Antibody substitutions against a Clostridium DUF3892 protein

The site on this DUF3892 domain-containing protein from Clostridium poses a mixed chemical problem: exposed isoleucines and open backbone lie among lysines and acidic residues. An antibody Fv has to cover the nonpolar surface while accommodating the charges around it. All structures and binding effects here are model predictions, and experiments might show otherwise.

Target sequence: MKDETYSAQKIVAIKKDSKDEIEAYKLSNGEILSKEEAVEFAKNGKIQDVIISKSKTGEEYLKSIPDGKESNNLSNLEQF

Starting Fv: VH: EVTLKESGPALVKPTQTLTLTCTFSGFSLSSGETGVGWIRQPPGKALEWLANIYSIDRKIYNPSLKNRLTISKDTSKNQVVLTMTNMDPVDTATYYCARIYLNVLDVWGQGTMVTVSS VL: DIQMTQSPSSLSASVGDRVTITCLASEDIDDELAWYQQKPGKAPKLLIYAADTLESGVPSRFSGSGSGTDYTLTISSLQPEDFATYYCQQSYSSLWTFGGGTKVEIK

Numbering is sequential along each chain, and antibody residues are marked heavy or light. Each design is compared with its parent, the best design up to that point.

Heavy N103S/light A50V changes an asparagine lying against target I51 and S53 and an alanine touching target K56. The pair is predicted to impair binding and is dropped. No reliable pose emerges, so contacts cannot explain the loss or assign it to either substitution.

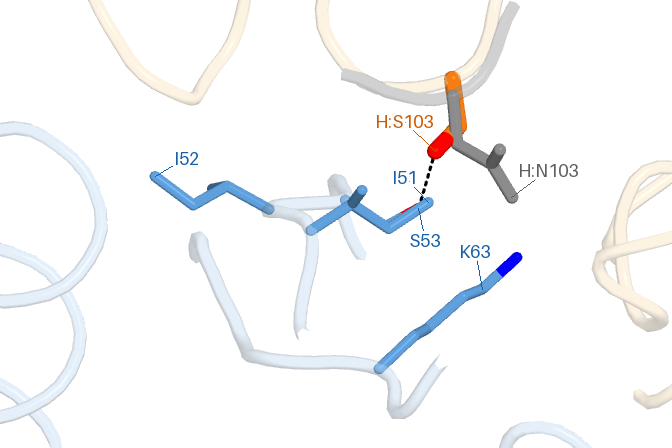
Heavy N103S near target I51, I52, S53 and K63, with the old side chain gray, the new one orange and target residues blue. Here and below, any dashes link polar atoms that lie close in one sampled model; the text follows the consensus of the predictions, so the two can differ.

Heavy L102Y replaces a CDR-H3 leucine that rests on target I52, S53, K54 and E60. The calculation favors it, and it enters the parent. Tyrosine keeps those neighbors and adds a hydrogen bond to target E60, although heavy E33 and N103 lose some contact. The ring probably preserves the nonpolar cover while its hydroxyl serves the carboxylate.

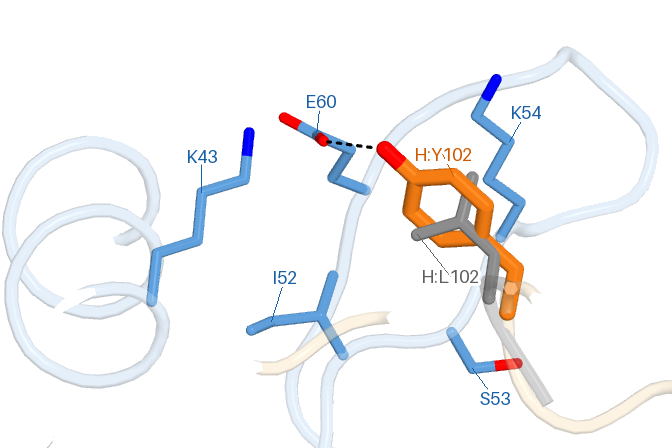
Heavy L102Y with target I52, S53, K54 and E60.

Light D52E lengthens a CDR-L2 acid that touches target K56 and forms a salt bridge with it. The result is a predicted gain, and it is carried forward. Both interactions persist, while new hydrogen bonds join light T53 to the backbone of target K56 and light E32 to target Y61. The extra reach may let neighboring residues settle more comfortably.

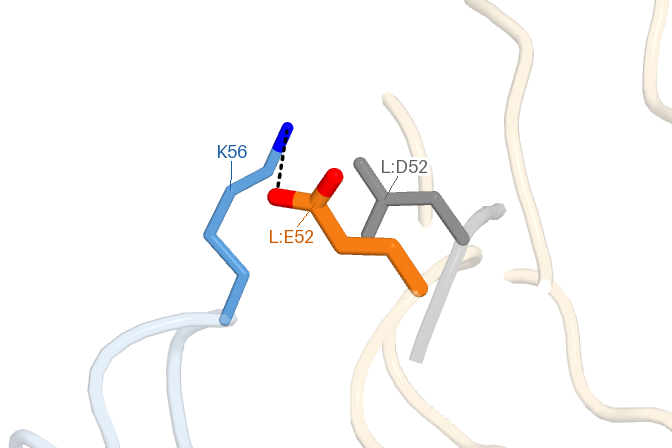
Light D52E beside target K56.

Heavy G32A adds a methyl group in CDR-H1, where glycine makes a backbone-to-backbone hydrogen bond with target K43. It is predicted to be neutral, so glycine stays. Alanine contacts target A42, I51 and I52 and shifts the backbone bond to I52, apparently an even trade.

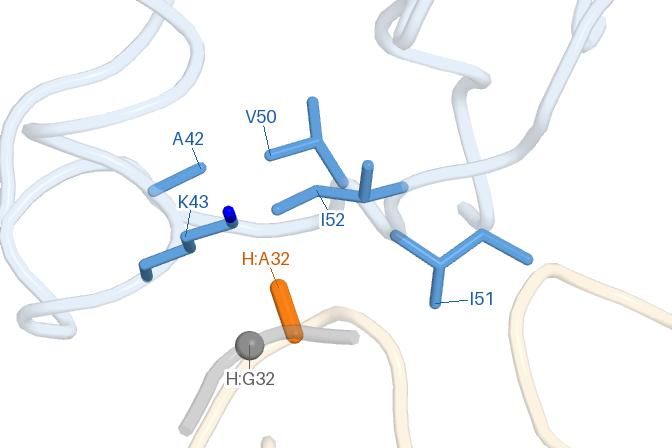
Heavy G32A with target A42, K43, I51 and I52.

Heavy E33F/light Y92N alters a glutamate next to target I52 and a tyrosine whose backbone bonds to target K63. This design is computed to be unfavorable and is set aside. Phenylalanine touches target K43 and I52, and asparagine keeps the backbone bond while adding another hydrogen bond to target K63. These contacts do not explain the loss.

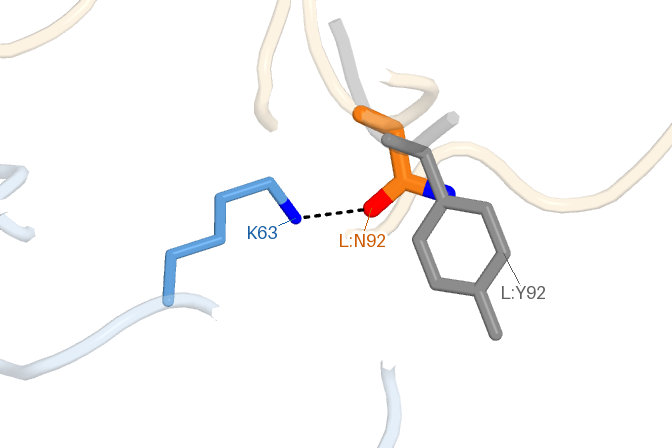
Light Y92N beside target K63.

Heavy G32M/light E32L replaces the glycine bonded to target K43 and a glutamate that pairs with target K63 and hydrogen-bonds to target Y61. A large predicted loss follows, and the parent stands. Methionine retains the backbone bond, but leucine offers target K63 only nonpolar contact, and heavy R58 loses its hold on target I65 and D67. Removing the lysine's charge partner is a plausible cause, though the bulky methionine may also disturb the heavy loops.

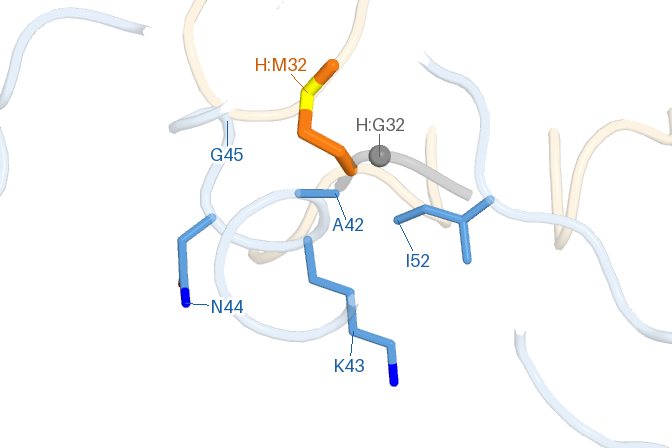
Heavy G32M among target A42, K43, N44 and G45.

Heavy R58K exchanges a CDR-H2 arginine that forms salt bridges with target D49 and D67 and bonds to the backbone of target I65. Predicted binding is essentially unchanged, and arginine is retained. Lysine keeps the bridge to target D49 and still touches I65, suggesting that arginine's additional polar links contribute little.

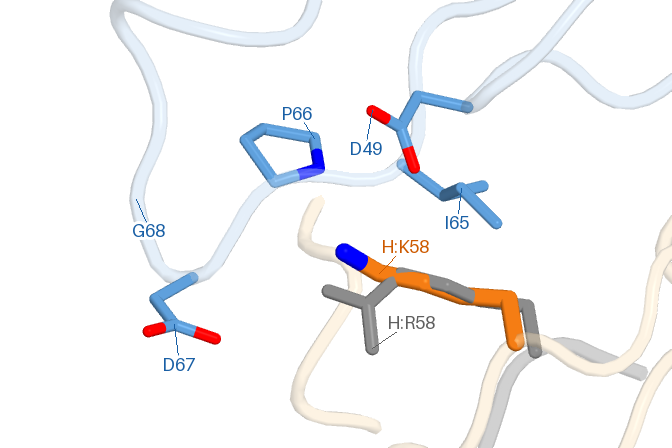
Heavy R58K with target D49, I65 and D67.

Light Y49V shrinks a framework tyrosine that has no persistent target contact. The calculation shows no preference, and the substitution is not kept. Valine also makes no lasting contact, which probably accounts for the tolerance.

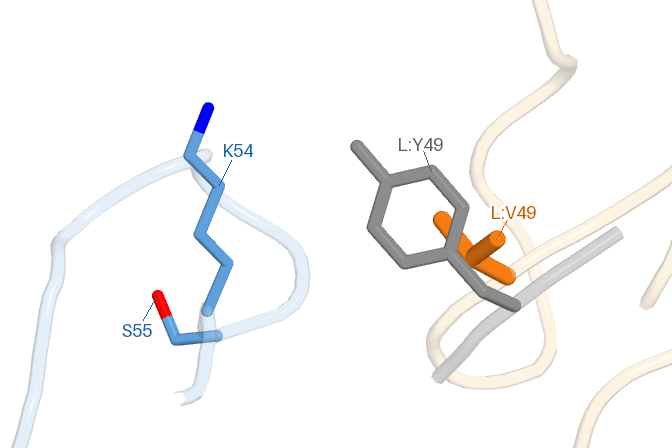
Light Y49V near target K54 and S55.

Heavy I60F enlarges a CDR-H2 residue that only grazes target P66. The computed effect is neutral, leaving the parent as it is. Phenylalanine reaches target I65, but light E32 loses its bond to target Y61 and other contacts shift, so gains and losses may cancel.

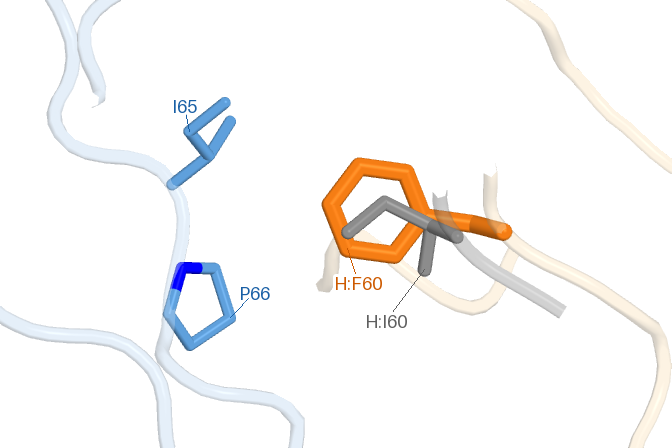
Heavy I60F with target I65 and P66.

Light E52Q removes the charge from the glutamate paired with target K56. This is predicted to be neutral, and glutamate remains. Glutamine lies against the lysine without a salt bridge. Since glutamate outperforms aspartate and glutamine matches glutamate, length seems to matter more here than charge.

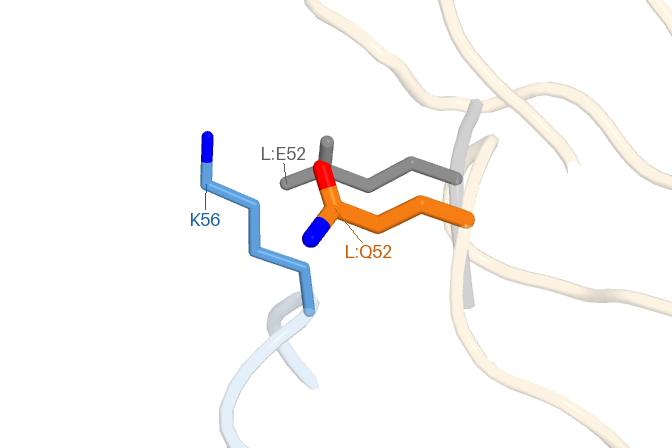
Light E52Q beside target K56.

Heavy Y102Q replaces the tyrosine that covers target I52, S53, K54 and E60 and bonds to E60. It is disfavored by the calculation, so tyrosine stays. Glutamine still hydrogen-bonds to target E60 but loses close packing with it and with I52, and heavy E33 now sits near the like charge of target E60. The hydrogen bond alone appears insufficient without the ring's broad surface.

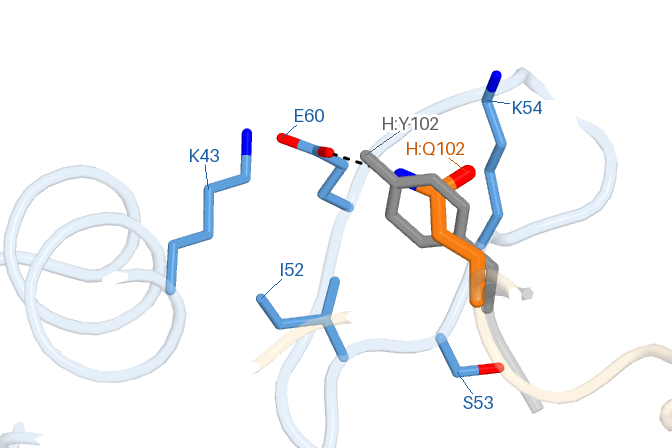
Heavy Y102Q with target I52, S53, K54 and E60.

Light S94Q extends a CDR-L3 serine in marginal contact with target I65 and N72. There is no predicted gain or loss, and serine is kept. Glutamine meets target I65 while the bond between light E32 and target Y61 disappears, perhaps offsetting the added contact.

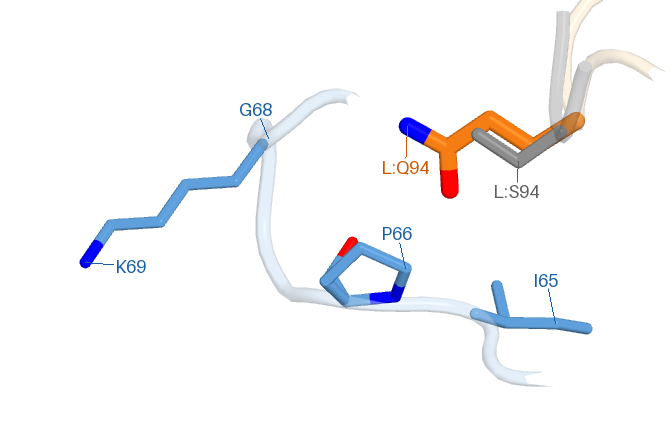
Light S94Q near target I65 and P66.

Heavy S31Q lengthens a CDR-H1 serine that brushes target K43. Computed binding stays about level, and the parent is unchanged. Glutamine engages the lysine no more closely, so its added length probably goes unused.

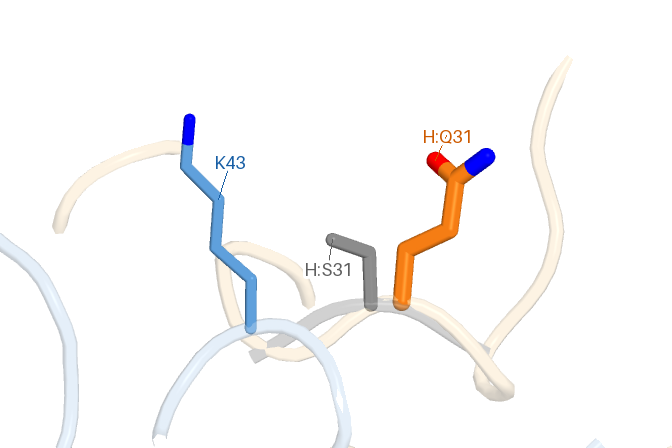
Heavy S31Q beside target K43.

Heavy I56D/heavy Y102R puts charges in place of an isoleucine loosely adjoining target A42, G45, D49, V50 and I65 and the tyrosine over target I52, S53, K54 and E60. The pair is predicted to be strongly deleterious and is discarded. The model finds no dependable pose. Aspartate might be repelled by target D49, and arginine by target K54, but neither effect is isolated.

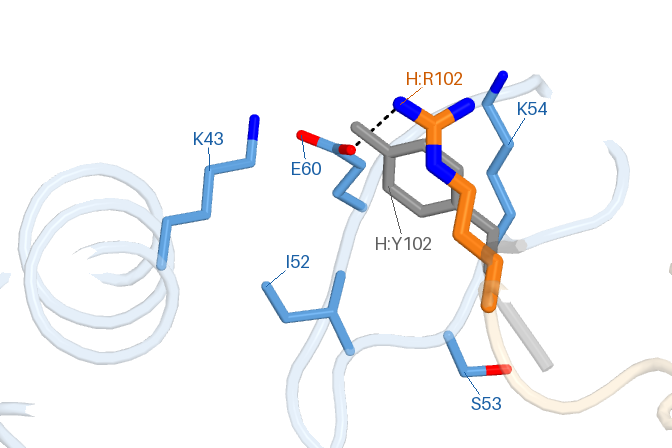
Heavy Y102R with target I52, S53, K54 and E60.

Heavy G35A/heavy I56H changes a CDR-H1 glycine with no stable target contact and the same loosely placed CDR-H2 isoleucine. The combination is predicted to improve binding, and both substitutions are kept. Histidine fits against target A8, G45 and Q48 and hydrogen-bonds to the G45 backbone, while alanine only skims target I51. Heavy S31 gains a bond to the backbone of target K43, heavy G32 trades its bond with target K43 for one with A42, and heavy R58 loses its bridge to target D67. Histidine's contacts offer one explanation, but alanine could be reshaping CDR-H1, so the credit belongs to the pair.

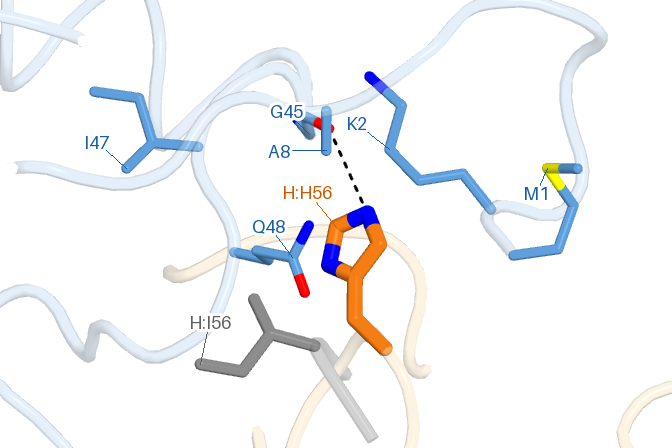
Heavy I56H near target A8, G45, I47 and Q48, with the old binder laid onto the new pose.

The best design overall is heavy G35A/I56H/L102Y with light D52E, a large predicted gain over the starting Fv.

Final sequence: VH: EVTLKESGPALVKPTQTLTLTCTFSGFSLSSGETAVGWIRQPPGKALEWLANIYSHDRKIYNPSLKNRLTISKDTSKNQVVLTMTNMDPVDTATYYCARIYYNVLDVWGQGTMVTVSS VL: DIQMTQSPSSLSASVGDRVTITCLASEDIDDELAWYQQKPGKAPKLLIYAAETLESGVPSRFSGSGSGTDYTLTISSLQPEDFATYYCQQSYSSLWTFGGGTKVEIK

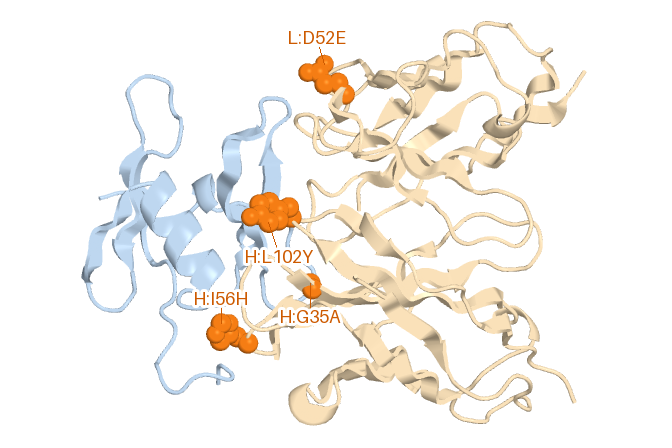
The whole final complex, with the target pale blue, the binder pale orange and side chains that differ from the start as orange spheres.

The predictions favor a binder that covers the target strand from I51 to K54 and supplies polar partners around it. Heavy 102 does best with tyrosine, which combines a broad ring with a hydrogen bond to target E60. Heavy N103 lies along the same strand, and heavy Y54, never varied, covers target I51 and I65. Histidine at heavy 56, together with alanine at heavy 35, extends the interface toward target G45. Either arginine or lysine at heavy 58 can meet target D49, and glycine or alanine at heavy 32 supports backbone pairing.

On the light chain, position 52 favors the length of glutamate or glutamine beside target K56, while the acids light D31 and E32 pair with target K56 and K63. Larger side chains at heavy 31, heavy 60 and light 94 bring no predicted benefit. The calculations argue against glutamine at heavy 102 and against the pairs heavy N103S/light A50V and heavy E33F/light Y92N. They argue most strongly against placing an acid at heavy 56 together with a base at heavy 102, and against combining a bulky heavy 32 with loss of the acid at light 32.